Mutating a Minibinder Against a Pseudonocardia HEAT Repeat Protein

The surface covered by the binder was a largely helical stretch of a HEAT repeat protein from Pseudonocardia. Acidic side chains lined one end, aromatic and aliphatic ones lay toward the middle, and arginines mingled with hydrophobic residues at the other end.

Target sequence: MRIRESEVAAAERLVERLVDRGDDEAVAELRALASRGDAYATEVLVAMSDPQTAEAVRARAHKGDRHAQDLVVEWLIDPGDPEAVPELRTYAEAGNGYAEEQLVRLLFHQGDEQAATELRARAEAGNSYAAILLVRLLFERGDQASVTELQALADAGDRYASTRLATLLTADRESGADS

Starting binder, 70 residues: NEILRLYFRFRRLLREGPSVDVAFEVVKDSPYAEKFRDFFDEEIEFSPSPINKEFLTRLFRRFVIRMLRQ

In silico complex, binder last:
Amino acid sequence: MRIRESEVAAAERLVERLVDRGDDEAVAELRALASRGDAYATEVLVAMSDPQTAEAVRARAHKGDRHAQDLVVEWLIDPGDPEAVPELRTYAEAGNGYAEEQLVRLLFHQGDEQAATELRARAEAGNSYAAILLVRLLFERGDQASVTELQALADAGDRYASTRLATLLTADRESGADS
Amino acid sequence: NEILRLYFRFRRLLREGPSVDVAFEVVKDSPYAEKFRDFFDEEIEFSPSPINKEFLTRLFRRFVIRMLRQ
């Protein structure tokens, strides 16, 4: 069934007016729209942290609904939640590329050894974004083990590793020239 | 509430407007302009893809979330 663009715009303005009201009755109306399948009402309720809507969206995401997965990834993932990585991984392993992108970013920001191990595994499996962020993580650590790994990546042809390693060598030269 | 109103205007202009630049003028004229500029600069360092309409849409959504969680 095709909805005309003028009807879509009117429906979206209704949702926006309900958000502007913000009272309990307006939230109830938003929930009614979402229960009938209005995607914008669903997105807005998720953005407003409505727990009933968040639970329903997560349930659909776990059943493989890609639109619901994208909503979870965009609005509901809390980077500080210990369940964030497992949830993103679940969607990434189901083939959601956006979830994998956000997983890789989160692993980089965590930056611990477990995160580095997973970044490395995903880089080796061909995820170029993981490869870039692994190099960035090693560069920021800067310890001898990280420099050794950067050198190995550069020797294997990783141009981003080569660039970062050159920056480290320039900084060392400037520091060593002080005497 | 004001950050959601900004998001709605941005979303509408992005869909209906003549260009992405028009949508971003709303952000630049808002109280969030400086915080958005700082956020944008940070996100560009981590960008895995070209800066296009889809990237900017996702980026602004992440900005909205950061403002809502303050």
């Amino acid at each position: 069934m095709r909805i005309r663009e003028s009807e879509v715009a009117a429906a979206e303005r209704l949702v926006e007016r309900l958000v502007d009201r913000g009272d309990d009755e307006a939230v109830a109306e938003l929930r009614a729209l979402a229960s009938r399948g209005d995607a914008y009402a669903t997105e807005v309720l998720v953005a407003m942290s409505d727990p009933q809507t968040a639970e329903a969206v997560r349930a659909r995401a776990h059943k493989g609904d890609r639109h619901a997965q994208d909503l979870v990834v965009e609005w509901l993932i809390d980077p500080g939640d210990p369940e964030a990585v497992p949830e993103l991984r679940t969607y990434a392993e189901a083939g959601n590329g956006y979830a994998e992108e956000q997983l890789v970013r989160l692993l980089f920001h965590q930056g611990d050894e477990q995160a580095a191990t997973e970044l490395r595994a995903r880089a080796e499996a061909g995820n170029s974004y993981a490869a870039i962020l692994l190099v960035r993580l090693l560069f920021e650590r800067g310890d001898q083990a990280s420099v050794t790994e950067l050198q190995a990546l550069a020797d294997a042809g990783d141009r981003y590793a080569s660039t970062r390693l050159a920056t480290l060598l320039t900084a060392d030269r400037e520091s060593g020239a002080d005497s | 509430n004001e950050i959601l109103r900004l998001y709605f205007r941005f979303r509408r202009l992005l869909r209906e407007g003549p260009s992405v630049d028009v949508a971003f003028e709303v952000v630049k004229d808002s109280p969030y302009a400086e915080k958005f500029r700082d956020f944008f600069d940070e996100e560009i360092e981590f960008s895995p893809s070209p800066i296009n309409k889809e990237f900017l849409t996702r980026l602004f959504r992440r900005f909205v979330i950061r403002m809502l969680r303050q």

Helix 1 of the binder faced the target's Glu12, Glu16, Asp20 and Tyr40, helix 4 lay against target Trp75, and helix 3 reached target Arg105 and Arg136. Each mutant was built on the baseline, the best design up to that point, and compared with it. All structures and binding effects here are model predictions, and experiments might show otherwise.

1. R12L/R62Y, in helices 1 and 4, was predicted to weaken binding. The binder's Arg12 had formed a salt bridge with target Glu16, while its Arg62 only grazed target Glu74, Tyr98 and Gln102. The mutant could not be placed reliably on the target. Leucine cannot form a salt bridge, but either mutation could have been responsible, and the baseline was kept.

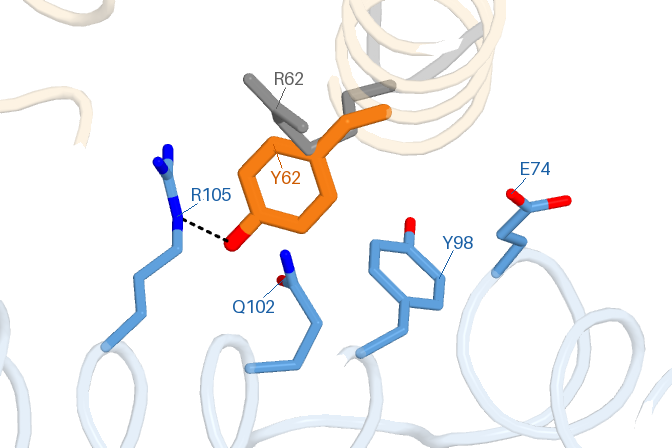
R62Y near target Glu74, Tyr98, Gln102 and Arg105, with the old side chain in gray, the new one in orange and target residues in blue. Here and below, any dashes link polar atoms that lie close in one sampled model; the text follows the consensus of the predictions, so the two can differ.

2. R5G/F46M, in helices 1 and 3, left predicted binding about the same. Glycine gave up the salt bridge from binder Arg5 to target Asp20, and bridges to target Glu12 and Arg136 also disappeared. Methionine, flexible and hydrophobic, rested on target Phe108, Leu133 and Arg136 as phenylalanine had, though without the backbone hydrogen bond to Tyr129. The mutations were tolerated but not adopted.

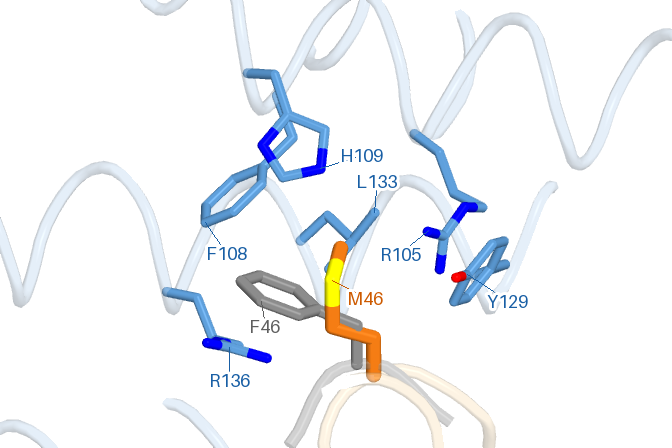
F46M among target Arg105, Phe108, His109, Tyr129, Leu133 and Arg136.

3. I65R, in helix 4, was predicted to strengthen binding. Both side chains lay against target Trp75, as arginine's long hydrocarbon stem allows. Elsewhere, binder Leu4 gained contact with target Met48, Phe46 with target Arg105, and Ser49 with target Glu101, while some packing on target Trp75 and Val44 was lost. The benefit may have come from this resettling, since the contact at position 65 did not explain it. This mutant became the baseline.

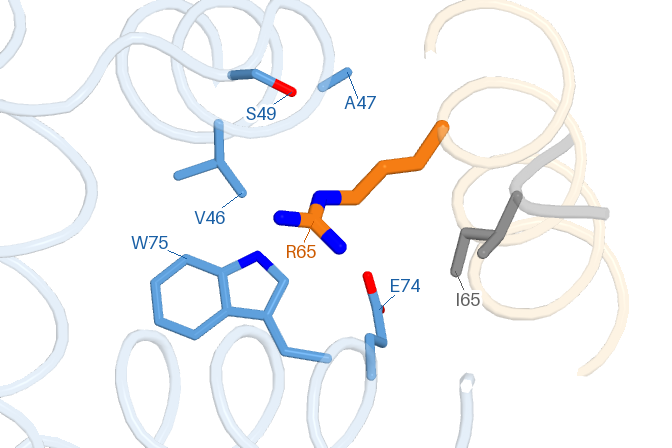
I65R beside target Val46, Ala47, Ser49, Glu74 and Trp75.

4. R61K/R65E, both in helix 4, was predicted to boost binding. Lys61 kept the arginine's salt bridges to target Glu43 and Glu74 and packed against Glu74 and Trp75 in place of Glu43 and Leu71. Glu65 still leaned on target Trp75 despite its reversed charge. Binder Tyr7 and Phe8 regained their packing on target Trp75 and Val44, respectively. A closer fit around the tryptophan may have helped, but neither mutation could be credited alone. Both were carried forward.

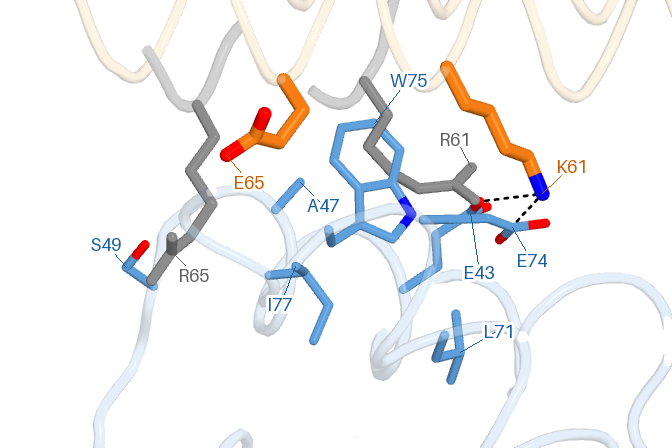
R61K/R65E with target Glu43, Ala47, Ser49, Leu71, Glu74, Trp75 and Ile77.

5. F8H, in helix 1, was predicted to diminish binding. The binder's Phe8 had nestled among target Glu16, Val19, Tyr40 and Val44. Histidine kept Glu16 and Tyr40 and added a hydrogen bond to the tyrosine, but lost both valines. The smaller, more polar ring apparently sacrificed hydrophobic packing worth more than the new bond, and Phe8 stayed.

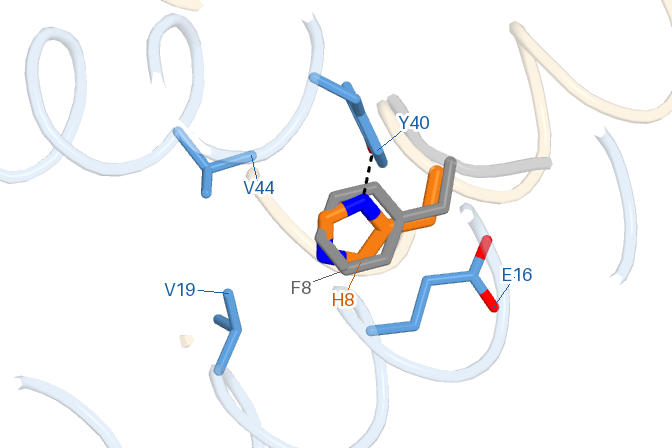
F8H amid target Glu16, Val19, Tyr40 and Val44.

6. R12Y/R62E, in helices 1 and 4, was predicted to weaken binding greatly. In the baseline, binder Arg12 paired with target Glu16, and Arg62 now hydrogen-bonded to target Tyr98 and lay against Gln102. The mutant had no dependable bound position. Removing two positive charges and adding a negative one may have suited this acid-rich surface poorly, and both arginines were retained.

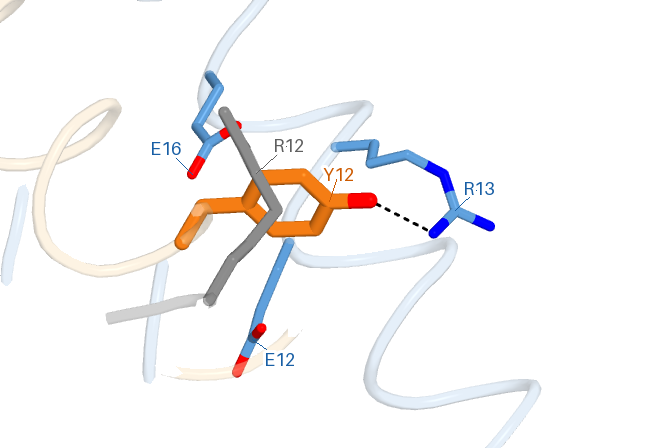
R12Y near target Glu12, Arg13 and Glu16.

7. F46V/R62F, in helices 3 and 4, was predicted to diminish binding sharply. Binder Phe46 had been resting on target Ile132, Arg136 and Arg164, a reach that the short valine would struggle to match. Phenylalanine at position 62 could not supply the arginine's hydrogen bond to target Tyr98. With no trustworthy model of the complex, these explanations remained tentative, and the mutant was discarded.

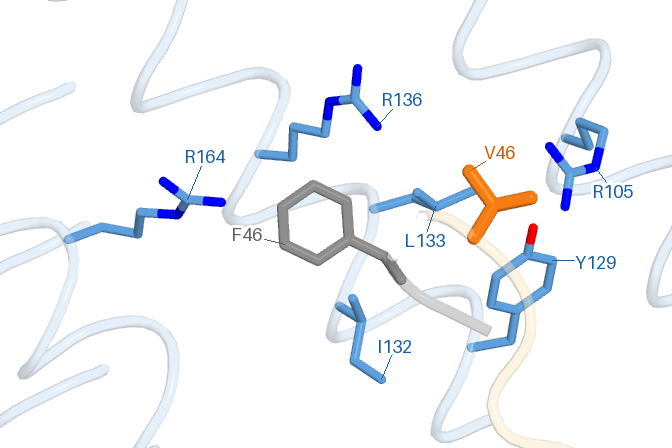
F46V, with the mutant superimposed on the earlier design's pose, near target Arg105, Tyr129, Ile132, Leu133, Arg136 and Arg164.

8. R12F/F46M, in helices 1 and 3, made little difference to predicted binding. Phe12 lost the salt bridge to target Glu16 and found no lasting partner. Met46 shifted onto target Arg105, Phe108 and Leu133, with a backbone hydrogen bond to Tyr129. The baseline stood. Unless methionine masked a loss, binder Arg12 was dispensable, which cast suspicion on position 62 in mutants 1 and 6.

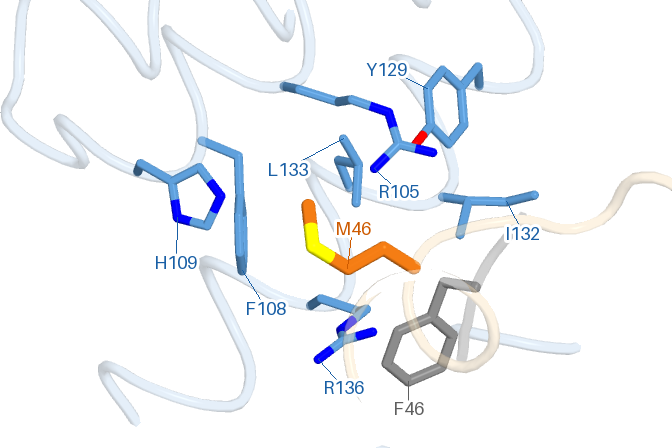
F46M with target Arg105, Phe108, His109, Tyr129, Ile132, Leu133 and Arg136.

9. F46E/R58L, in helices 3 and 4, left predicted binding essentially level. Glu46 abandoned the phenylalanine's packing and only brushed target Tyr160 and Arg164. Leu58 spread over target Glu74, Tyr98, Glu101 and Gln102, where arginine had rested on Tyr98. A gain may have offset a loss, but the binder also sat differently, so the result said little about glutamate in the original arrangement. Neither mutation was kept.

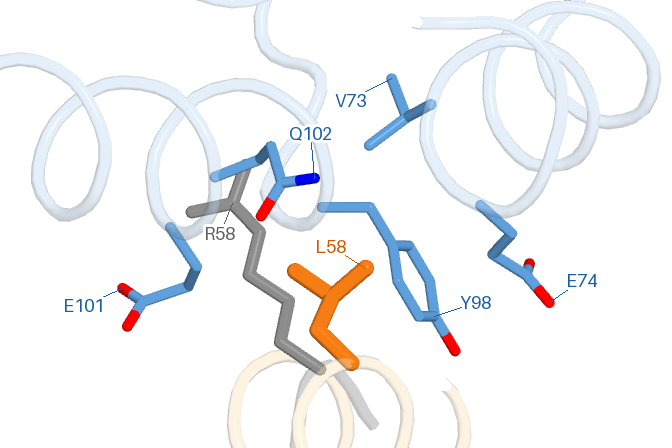
R58L, with the old binder superimposed on the new pose, beside target Val73, Glu74, Tyr98, Glu101 and Gln102.

10. R11F/E45H, in helices 1 and 3, was predicted to weaken binding severely. Phe11 touched target Glu12 and Tyr40 but could not replace the arginine's salt bridge to Glu12. His45 scarcely met target Arg136, formerly the glutamate's charged partner. Binder Tyr7 also lost its packing on target Glu43 and Trp75. Breaking ion pairs at both ends of the interface probably loosened the whole fit, and the baseline remained.

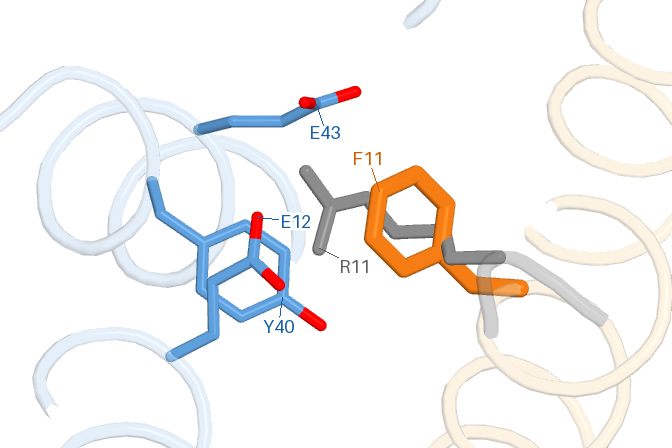
R11F next to target Glu12, Tyr40 and Glu43.

11. L4W/R5Y, both in helix 1, was predicted to diminish binding. Trp4 covered target Val19, Val44, Ala47 and Met48, a patch that leucine had only skimmed, while Tyr5 lost the salt bridge to target Asp20. Binder Phe8 meanwhile slipped off target Val44. Because losing Arg5 had been tolerated in mutant 2, crowding by the tryptophan was a plausible but unproven cause. The pair was set aside.

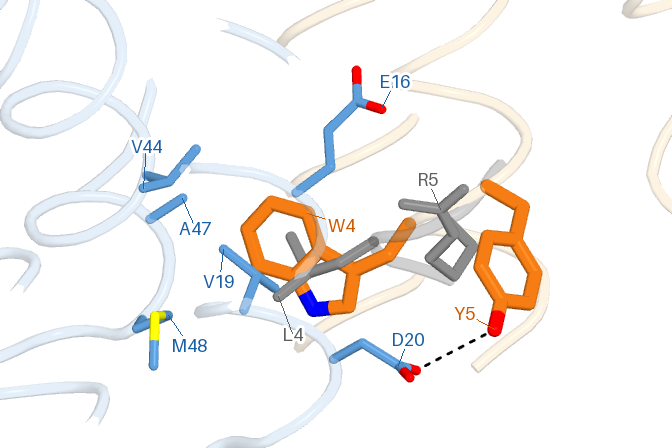
L4W/R5Y facing target Glu16, Val19, Asp20, Val44, Ala47 and Met48.

12. F8I/R62Y, in helices 1 and 4, was predicted to weaken binding substantially. It removed the binder ring seated among target Glu16, Val19, Tyr40 and Val44, along with the arginine that met target Tyr98 and Gln102. No convincing bound arrangement emerged, and the baseline held. Branched isoleucine may have filled the ring's space poorly, but the same loss of a defined position had accompanied every replacement of binder Arg62.

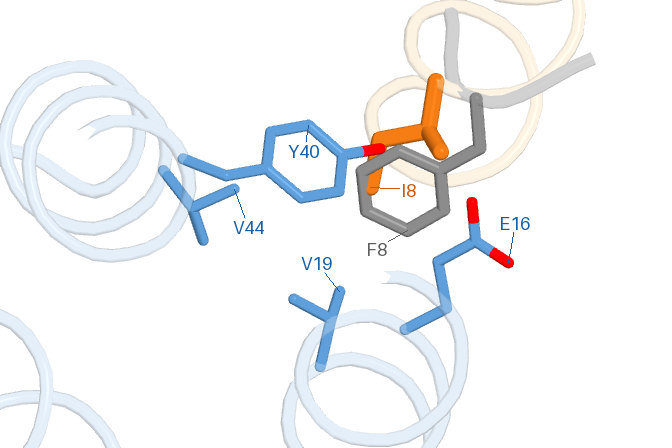
F8I among target Glu16, Val19, Tyr40 and Val44.

13. E45W, in helix 3, was predicted to diminish binding. The binder's glutamate had formed a salt bridge with target Arg136, whereas tryptophan made no persistent contact. Neighboring Phe46 gained packing on target Leu133, evidently too little to compensate. Consistent with mutant 10, this single mutation suggested that the position benefited from a negative charge, and Glu45 was retained.

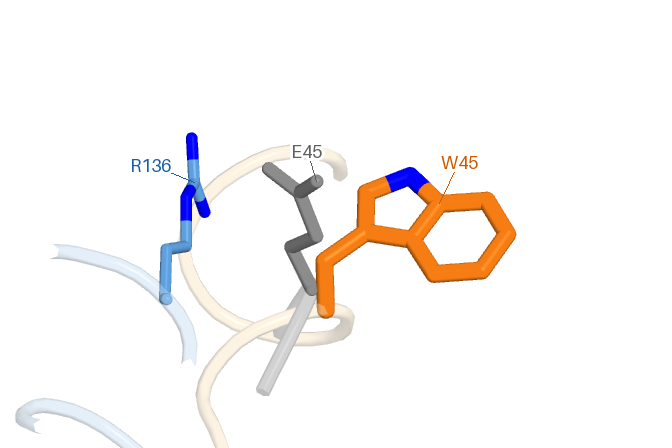
E45W opposite target Arg136.

14. Y7W/E65R, in helices 1 and 4, was predicted to strengthen binding. Trp7 lacked the tyrosine's hydrogen bond to target Glu43, but its larger ring kept the packing on Glu43 and Trp75 and extended to Val44 and Ala47. Arg65 stayed against target Trp75 and donated hydrogen bonds to the backbone of Trp75 and Ile77, which a charged glutamate side chain cannot do. Binder Phe46 also gained target Phe108, His109 and Leu133. Either mutation or both could have contributed, and this mutant became the baseline.

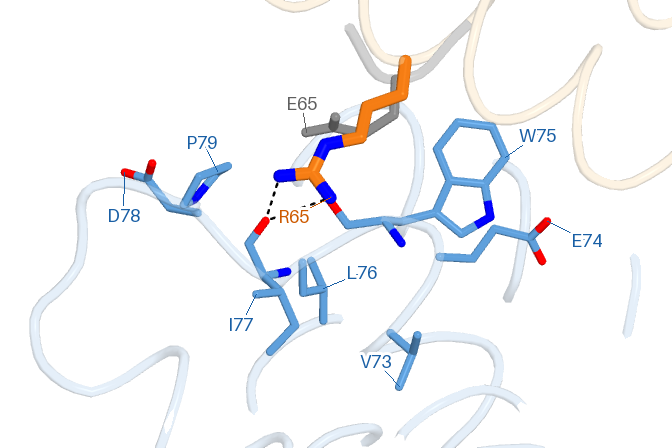
E65R alongside target Val73, Glu74, Trp75, Leu76, Ile77, Asp78 and Pro79.

15. F46Y/R58F, in helices 3 and 4, was predicted to weaken binding. Binder Phe46 had been seated against target Arg105, Phe108, His109, Leu133 and Arg136, with a backbone hydrogen bond to Tyr129. Tyrosine made only glancing contact there, perhaps because its hydroxyl fitted poorly. Phe58 met target Gln102 in place of the arginine's partner, Tyr98. The two effects could not be separated, and neither mutation was adopted.

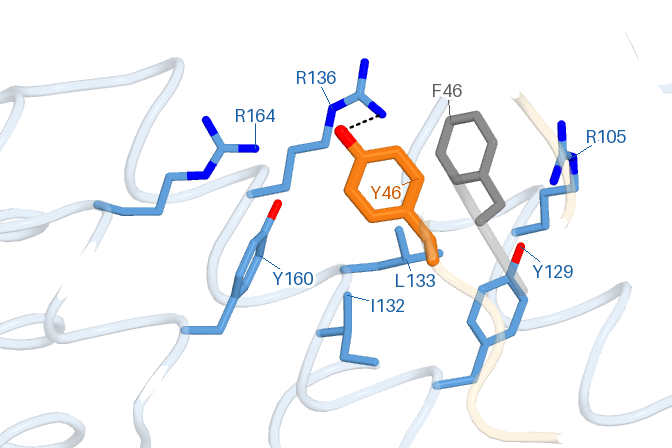
F46Y near target Arg105, Tyr129, Ile132, Leu133, Arg136, Tyr160 and Arg164.

16. F8H, in helix 1 and now beside Trp7, was predicted to diminish binding on this baseline too. Histidine again hydrogen-bonded to target Tyr40 while losing Val19 and Val44. Added packing of binder Trp7 on target Tyr40 did not make up the difference. The repeat supported the inference that this site needed a large nonpolar ring, and Phe8 remained.

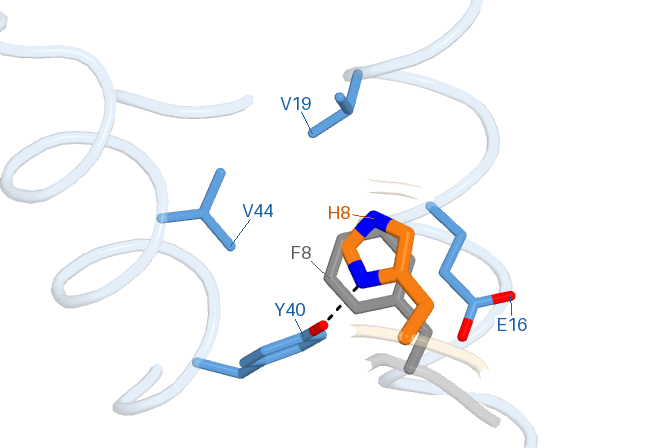
F8H with target Glu16, Val19, Tyr40 and Val44.

17. L68N, in helix 4, was predicted to weaken binding. The binder's leucine had rested on target Ala47, which the polar asparagine hardly reached, and binder Leu4 lost its contact with target Val19. Even this small hydrophobic contact appeared to help seat the binder, so leucine was kept.

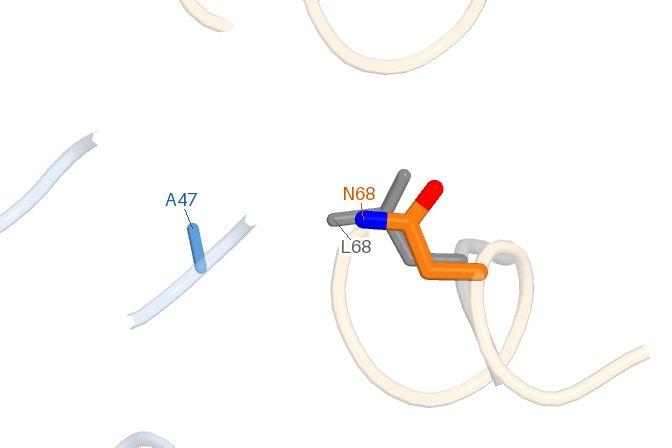
L68N beside target Ala47.

The best design overall was mutant 14, which differed from the start by Y7W/R61K/I65R. It was predicted to bind far more strongly than the starting binder, and its interface was modelled with confidence.

Final binder: NEILRLWFRFRRLLREGPSVDVAFEVVKDSPYAEKFRDFFDEEIEFSPSPINKEFLTRLFKRFVRRMLRQ

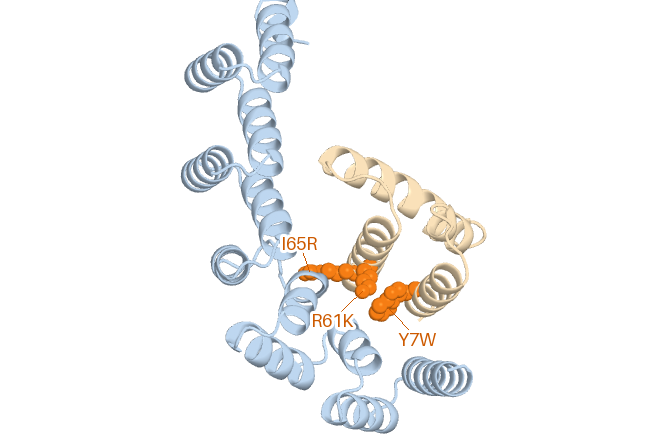
The whole final complex, with the target in pale blue, the binder in pale orange and side chains that differ from the start as orange spheres.

The predictions favored a hydrophobic center built on binder Trp7 and Phe8, covering target Val19, Tyr40, Val44, Ala47 and Trp75, with leucines at binder positions 4 and 68 alongside. Helix 4 did best with Lys61 pairing with target Glu43 and Arg65 reaching the backbone of target Trp75 and Ile77. At binder position 46 they favored phenylalanine against target Phe108 and Leu133, with methionine tolerated on earlier baselines.

Around this center, they favored complementary charges, most clearly binder Glu45 opposite target Arg136 and less certainly Arg11 opposite target Glu12. Binder Arg5 and Arg12 appeared more expendable. Arg62 seemed worth keeping, although it was never mutated alone and its final position, near the like-charged target Arg105, did not explain its value. The clearest things to avoid were polar replacements at binder positions 8 and 68 and an aromatic residue in place of Glu45. Extra bulk at position 4, and valine or tyrosine at position 46, were also suspect, though each was tested only alongside another mutation.